# A nanobody interface on the strands and loops of a DUF961 protein

The surface covered by this nanobody belongs to a DUF961 domain-containing protein from Bacillota. It consists of β-strands that expose hydrophobic side chains among charged ones, together with neighboring loops.

Target sequence: MKITDLIIDPKSLGSKLWLVEVSPAYEYQNNRRTDTVLGYRYTVALPEKCLEKVNVRIDGEKRMDTPDGYAEVRFDGLEVFIYWSQGQPQVGARAAGVHLVNPKA

Starting nanobody sequence: QLQLVESGGGLVQAGGSMRLSCAASGSISSYIMGWHRQAPGKQRELVAAIAGDSTHYDDSVKGRFTISRDNTKNTVYLQMNSLKVEDTAVYYCARLTSRGGYLYLYWGQGTQVTVSS

Modelled complex:
Amino acid sequence: MKITDLIIDPKSLGSKLWLVEVSPAYEYQNNRRTDTVLGYRYTVALPEKCLEKVNVRIDGEKRMDTPDGYAEVRFDGLEVFIYWSQGQPQVGARAAGVHLVNPKA
Amino acid sequence: QLQLVESGGGLVQAGGSMRLSCAASGSISSYIMGWHRQAPGKQRELVAAIAGDSTHYDDSVKGRFTISRDNTKNTVYLQMNSLKVEDTAVYYCARLTSRGGYLYLYWGQGTQVTVSS
Repeated sequence: MKITDLIIDPKSLGSKLWLVEVSPAYEYQNNRRTDTVLGYRYTVALPEKCLEKVNVRIDGEKRMDTPDGYAEVRFDGLEVFIYWSQGQPQVGARAAGVHLVNPKA
Repeated sequence: QLQLVESGGGLVQAGGSMRLSCAASGSISSYIMGWHRQAPGKQRELVAAIAGDSTHYDDSVKGRFTISRDNTKNTVYLQMNSLKVEDTAVYYCARLTSRGGYLYLYWGQGTQVTVSS
């Protein structure tokens, strides 16, 4: 069994998800970035995991802009997985949507 | 350029209380702020974090420590009650930033807290 075969319960990220950045996820061909945007990466700080990050991929149009500092969010259909990058296992995530939780006043 | 300056540390007897302050040279109202600590020979660890009205505490301090902020003074506080000898550490204030999908913490210089029995 490969470590990348594991399915990770999304509750492992904790109950509070603090979005800090939204950036384009580009198509790559032959290890080169193209100008084609496949979706967006939502960079989330995890207070319950020592403020470590997780990047959540949502394909298609941008669902929100980079917040001023942070925004508390929840994701629809959040899936957490392990992938290899440069010989090291990494935590990845994808989702179908994203929504503000308790928007700033 | 952001500067974070911690103050309020010192010597306190176990069971006592102490309030740490972190003065920022710029606005903190929109940012995730945190207190971390580093005991001798140990790694720096997150103690508490605040984002707006949302807070998080390490289990070892939950119920004893309170993080708060005063946006008009650009200052973050850590109220520490029921102090234990194991709370002895250098306490660091931090502001979280993000760039290119990576998180970075800007640190202050730290303030020493020593809890004696």

Residues are numbered sequentially along each chain, not by an antibody scheme. The target's strands present Trp18, Val20, Ala45 and Leu51 alongside Glu21, Lys53 and Glu72, while its loops supply Lys16, Pro47, Glu48 and the stretch from Asp68 to Tyr70. The binder's CDR1 meets that stretch, CDR2 lies around Trp18, and CDR3 covers Val20, Glu21 and Lys53.

All structures and outcomes here are computed predictions, and real binding may differ. Each step edits the running best and is compared with it, and only edits that rank higher are carried forward.

## Position 51 and the CDR3 loop

In step 1, A51Q/R99V scores far below the starting design. Binder Ala51 rests against target Trp18 and Tyr70, whereas binder Arg99 only grazes Glu21. The variant has no reliably predicted position on the target. Glutamine may be too long and polar to fit beside the aromatic rings, although the edits are not separated.

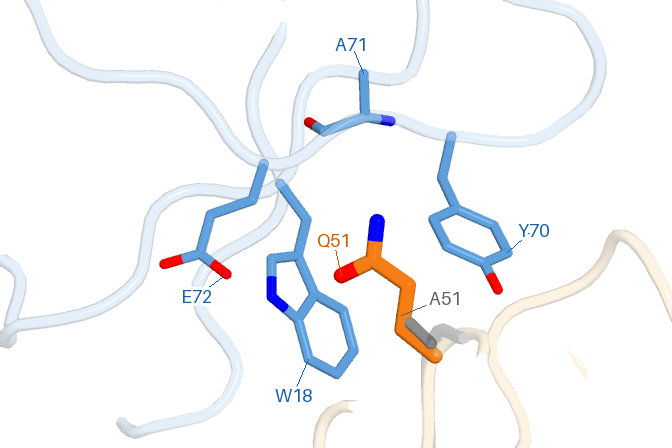
A51Q near target Trp18 and Tyr70, with the old side chain in gray, the new one in orange and target residues in blue. Only one of the repeated predictions is pictured each time, with dashes for its possible hydrogen bonds; the text follows the consensus of the predictions, so the two can differ.

Computed binding goes down sharply with L96G/S98A in step 2. Binder Leu96 covers target Val20 and Leu51, and Ser98 touches Val20 while hydrogen bonding to Glu21. No dependable complex is predicted after the edits. Glycine removes a hydrophobic side chain and loosens the backbone, a plausible cause that this pair alone cannot establish.

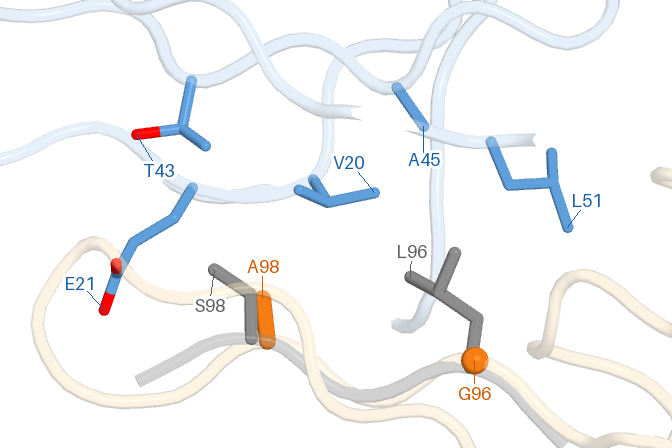
L96G/S98A near target Val20, Glu21 and Leu51.

Step 3, A51I/G101L, is predicted to weaken binding greatly. Before the edits, Ala51 lies against target Trp18 and Tyr70, and the Gly101 backbone hydrogen bonds to target Glu21 and Asn55. Afterward the binder's placement is uncertain. Either larger side chain could prevent the close approach that a small residue allows.

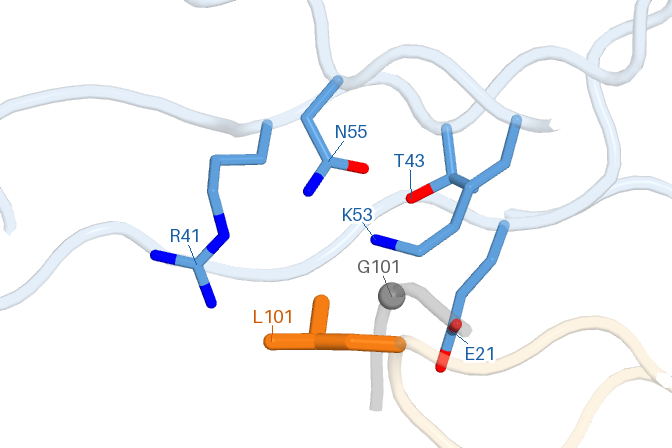
G101L near target Glu21, Lys53 and Asn55.

G100K ranks lower in step 4. Lysine keeps the backbone hydrogen bond to target Glu21, but binder Gly101 loses its bond to Asn55 and Tyr102 leaves Lys53. Farther away, Ser30 loses its bond to target Asp68, while Ile32 gains contact with Leu51 and Ala51 a backbone bond to Tyr70. Glycine may permit a loop shape that better positions its neighbors.

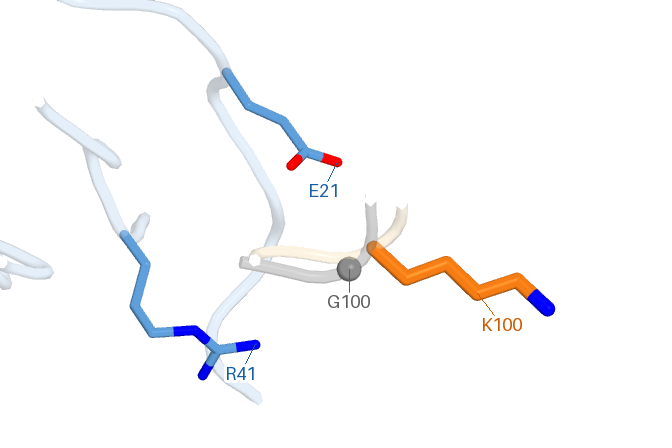
G100K near target Glu21 and Arg41.

## The CDR1 edge and the far end of CDR3

In step 5, S30N is predicted to improve binding and joins the running best. Like serine, asparagine touches target Asp68 and hydrogen bonds to it. The backbone bond from this position to Tyr70 disappears, and binder Ser54 gains a hydrogen bond to target Trp18. The longer amide may suit the acidic loop, but the contacts do not clearly explain the gain.

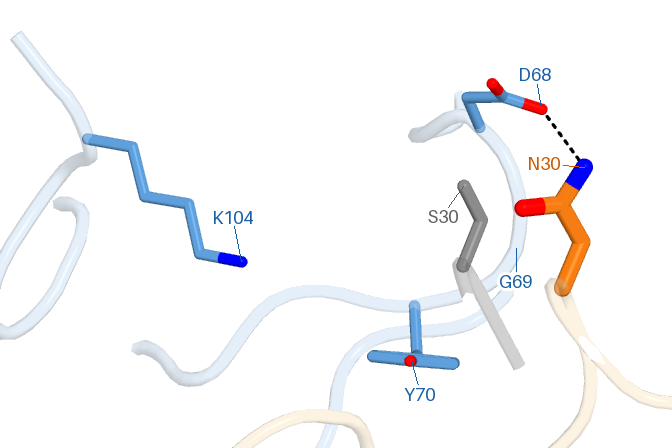
S30N near target Asp68, Gly69 and Tyr70.

Step 6, G101H/L105I, scores far below the running best. Binder Gly101 approaches target Glu21 through its backbone, and Leu105 only brushes Leu51. The variant cannot be placed with confidence. Both replacements of Gly101 accompany large drops, suggesting little room there, though each comes with a second edit.

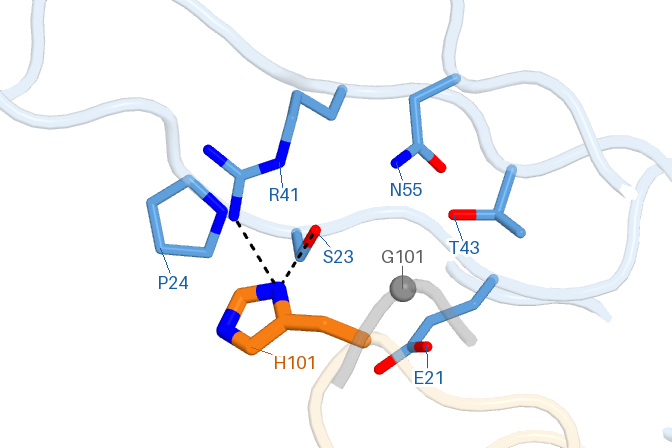
G101H near target Glu21, Arg41 and Asn55.

With N30S/L103T in step 7, computed binding goes down steeply. The pair undoes the asparagine beside target Asp68 and shortens the leucine that lies against Ala45 and Lys53, leaving no trustworthy model of the complex. Since the starting design accommodates Ser30, the smaller, more polar threonine is the likelier cause.

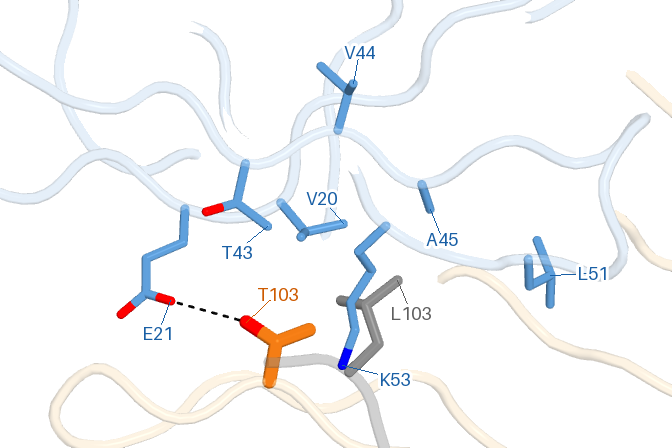
L103T near target Ala45, Leu51 and Lys53.

L103Q alone, in step 8, is predicted to impair binding severely. Leucine's contacts with target Ala45 and Lys53 give way to an unresolved interface. Glutamine has ample length but a polar end, so the site appears to prefer hydrocarbon against the alanine methyl group and the aliphatic stem of the lysine.

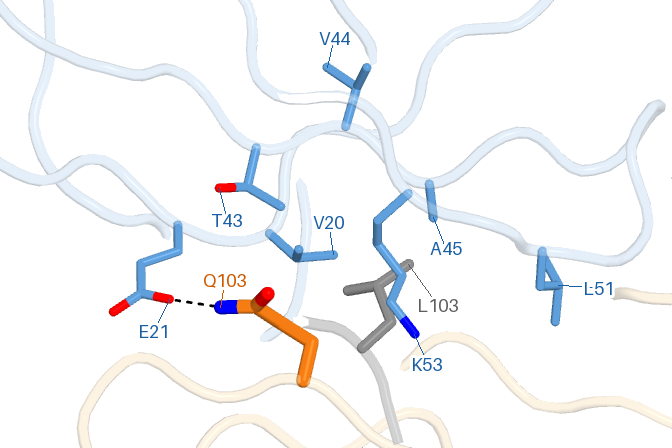
L103Q near target Val20, Ala45 and Lys53.

## The surface around Trp18

In step 9, H56N/R99K ranks lower. Asn56 preserves histidine's contacts with target Pro47 and Glu48, including the hydrogen bond to the Pro47 backbone, and Lys99 stays as marginal to Glu21 as arginine. Binder Ser54, however, loses its bonds to Trp18 and Glu72, while CDR1 gains contact with Gly69 and Tyr70. The cost may therefore be indirect, and it cannot be assigned to either edit.

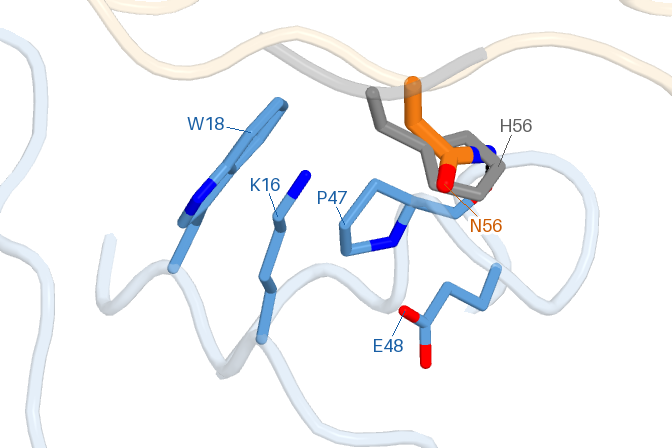
H56N near target Trp18, Pro47 and Glu48.

Step 10, G52I/H56F, ranks far lower. Ile52 loses glycine's backbone hydrogen bond to target Tyr70 and scarcely meets that loop. Phe56 touches Trp18, Pro47 and Glu48 but cannot make histidine's hydrogen bond. Binder Ser54 gains contact with Tyr70, while Ala49, Ala51 and Thr55 lose contacts with target Leu51, Trp18 and Lys16, respectively, suggesting that CDR2 is displaced.

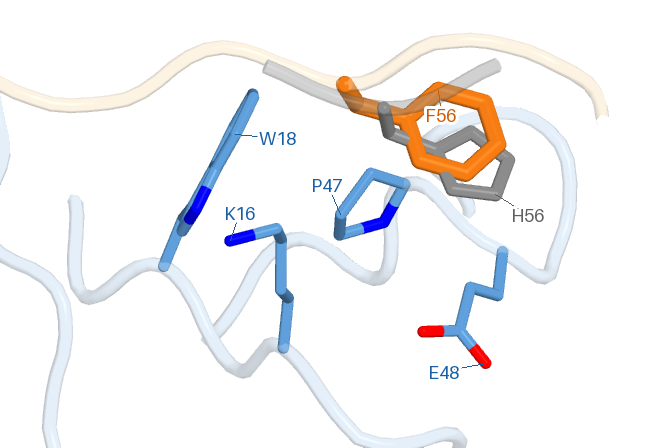
H56F near target Trp18, Pro47 and Glu48.

S54D is predicted to weaken binding in step 11. Serine hydrogen bonds to target Trp18 and Glu72, whereas aspartate forms a salt bridge with Lys16 and brings its negative charge close to Glu72. Repulsion and the lost bonds may outweigh the new ion pair in this background. CDR1 also adjusts, with Asn30 bonding to the backbone of target Asp68 instead of its side chain.

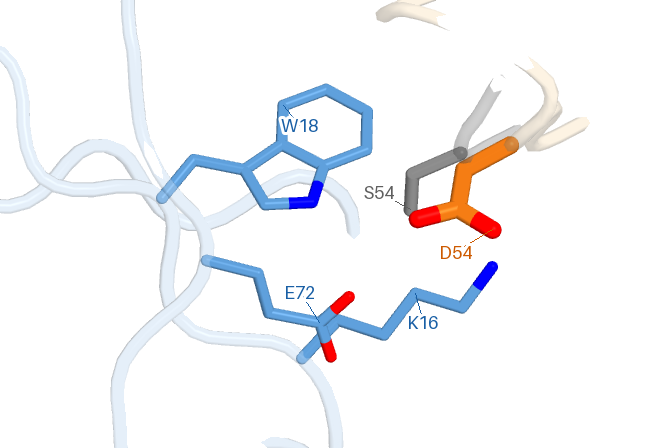
S54D near target Lys16, Trp18 and Glu72.

In step 12, I32F scores far below the running best. Binder Ile32 nestles against target Trp18, Leu51 and Tyr70, and with phenylalanine no convincing arrangement emerges. Both residues are hydrophobic, so the size and shape of the rigid ring are the probable problem.

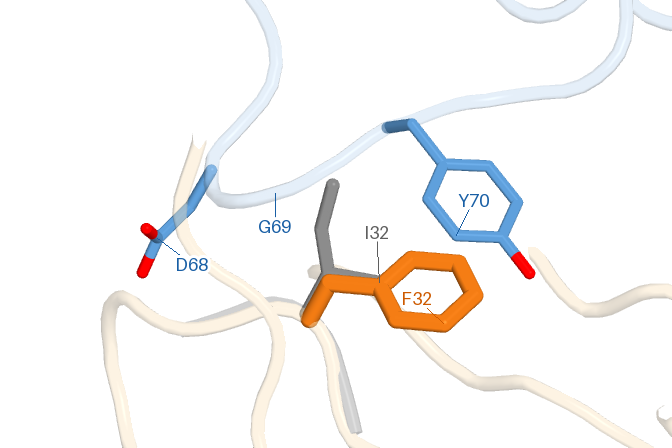
I32F near target Asp68, Gly69 and Tyr70, with the old binder laid onto the new pose.

## CDR3 on the strands and position 54

S98A, in step 13, leaves computed binding essentially unchanged and is not retained. Alanine gives up the hydrogen bond to target Glu21 but touches both Val20 and Glu21. The hydroxyl thus seems dispensable, which points to L96G as the main liability in step 2.

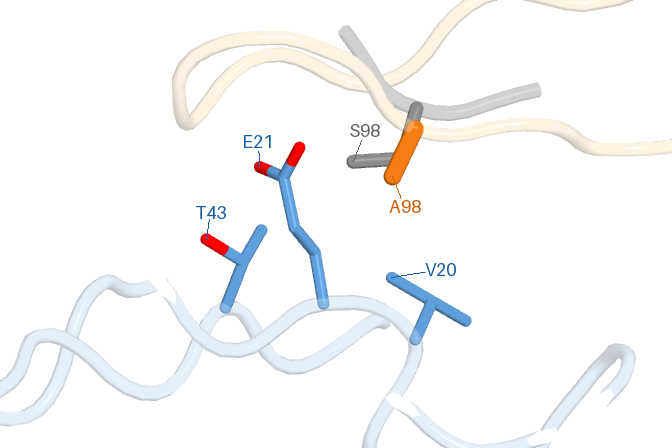
S98A near target Val20, Glu21 and Thr43.

In step 14, S98A/L105F is predicted to strengthen binding, and both edits are carried forward. Ala98 behaves as before, while Phe105 lies against target Leu51, which leucine hardly reaches. Because S98A alone is neutral, the gain probably comes from the ring covering this hydrophobic residue. Elsewhere, the binder gains contacts with target Gly69 and Tyr70, Ser54 loses its bonds to Trp18 and Glu72, and Tyr102 leaves Lys53.

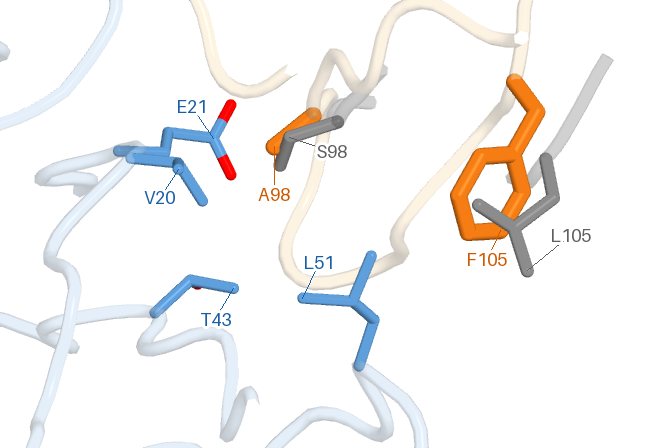
S98A/L105F near target Val20, Glu21 and Leu51.

Computed binding goes up with S54D/L103I in step 15, making this variant the running best. Ile103 retains leucine's contacts with target Ala45 and Lys53. Asp54 replaces serine's hydrogen bond to Lys16 and contact with Trp18 with a Lys16 salt bridge, still near Glu72. Binder Tyr31 gains a hydrogen bond to Asp68, while Ala49 leaves Trp18 and Thr55 loses its bond to Lys16.

Unlike in step 11, Ser54 has no bonds to Trp18 and Glu72 left to forfeit, so aspartate may cost less. Alternatively, isoleucine may fit well enough to offset it.

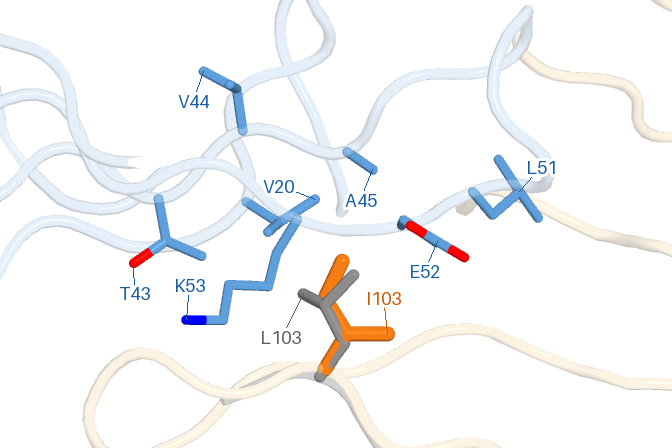
L103I near target Val20, Ala45 and Lys53.

## CDR1 and CDR2 along the Tyr70 loop

Step 16, Y31H/A51V, scores below the running best. His31 loses tyrosine's hydrogen bond to target Asp68 and only skims Gly69. Val51 still touches Trp18 and Tyr70, but the backbone bonds from binder positions 51 and 52 to Tyr70 disappear. Histidine may be too short, and valine may hold the backbone away.

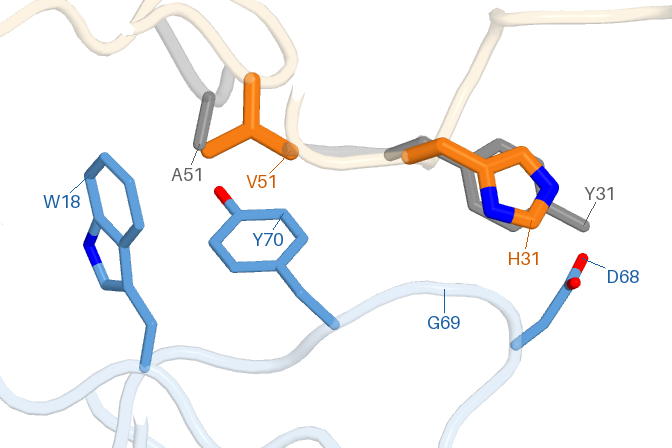
Y31H/A51V near target Trp18, Asp68, Gly69 and Tyr70.

N30F/Y31T is predicted to impair binding in step 17. Phe30 keeps the backbone bond with target Tyr70 and rests on Asp68, but lacks asparagine's hydrogen bond to the Asp68 backbone. Thr31 makes no lasting contact where tyrosine reaches Asp68 and Gly69. Losing these polar links plausibly explains the decline.

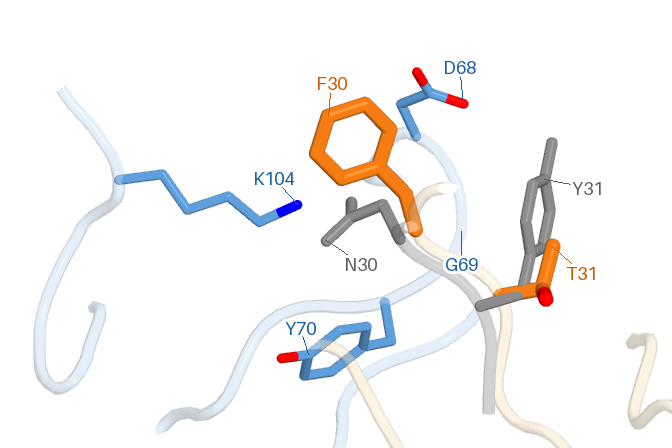
N30F/Y31T near target Asp68, Gly69 and Tyr70.

In step 18, G52V/D54Y ranks lower. Val52 preserves the backbone bond to target Tyr70 and adds side-chain contact, while Tyr54 trades the salt bridge for packing against Lys16, Trp18 and Pro47. The added surface may not repay the lost charge pairing or glycine's flexibility.

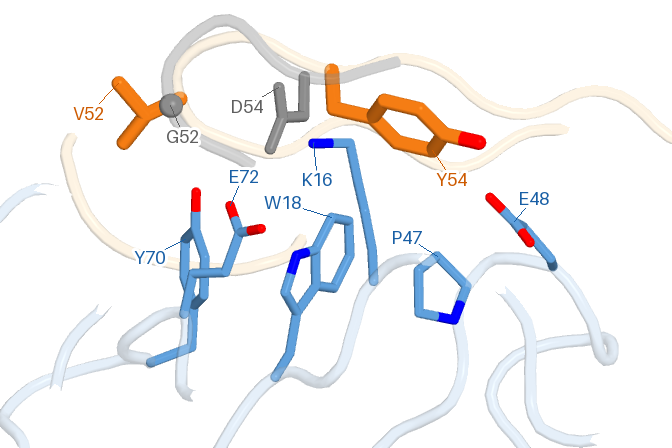
G52V/D54Y near target Lys16, Trp18, Pro47 and Tyr70.

## The interface as a whole

The best design overall is that of step 15, which carries S30N/S54D/S98A/L103I/L105F. It ranks far above the start, and its interface is predicted with confidence.

Final nanobody sequence: QLQLVESGGGLVQAGGSMRLSCAASGSISNYIMGWHRQAPGKQRELVAAIAGDDTHYDDSVKGRFTISRDNTKNTVYLQMNSLKVEDTAVYYCARLTARGGYIYFYWGQGTQVTVSS

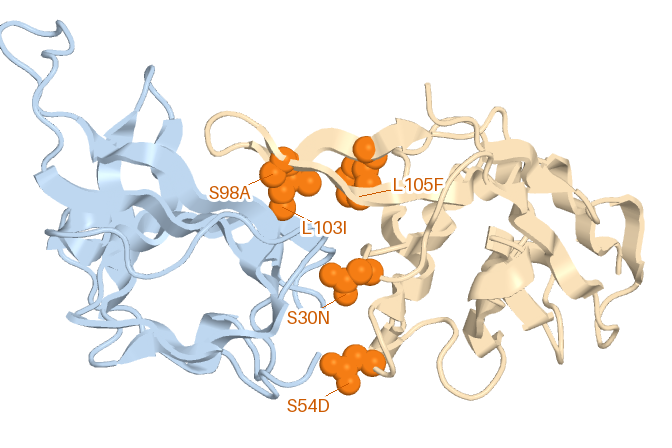
The whole final complex, with the target in pale blue, the binder in pale orange and side chains that differ from the start as orange spheres.

The predictions favor closely fitted hydrophobic side chains over the target's strands: binder Ile32 and Ala51 against Trp18 and neighboring Tyr70, Leu96 against Val20 and Leu51, Phe105 against Leu51, and isoleucine or leucine at position 103 against Ala45 and Lys53. Around these, they favor hydrogen-bonding Asn30 and Tyr31 beside target Asp68, and glycines at binder positions 52, 100 and 101, where the backbone makes the contact. Position 98 accepts serine or alanine, while aspartate at 54 pairs with target Lys16 but is favored only in combination with other edits.

The changes to avoid, several inferred from paired edits, are added bulk at positions 32 and 51 or at those glycines, polar residues at 103, removal of the side chain at 96, and loss of CDR1's hydrogen bonds to target Asp68.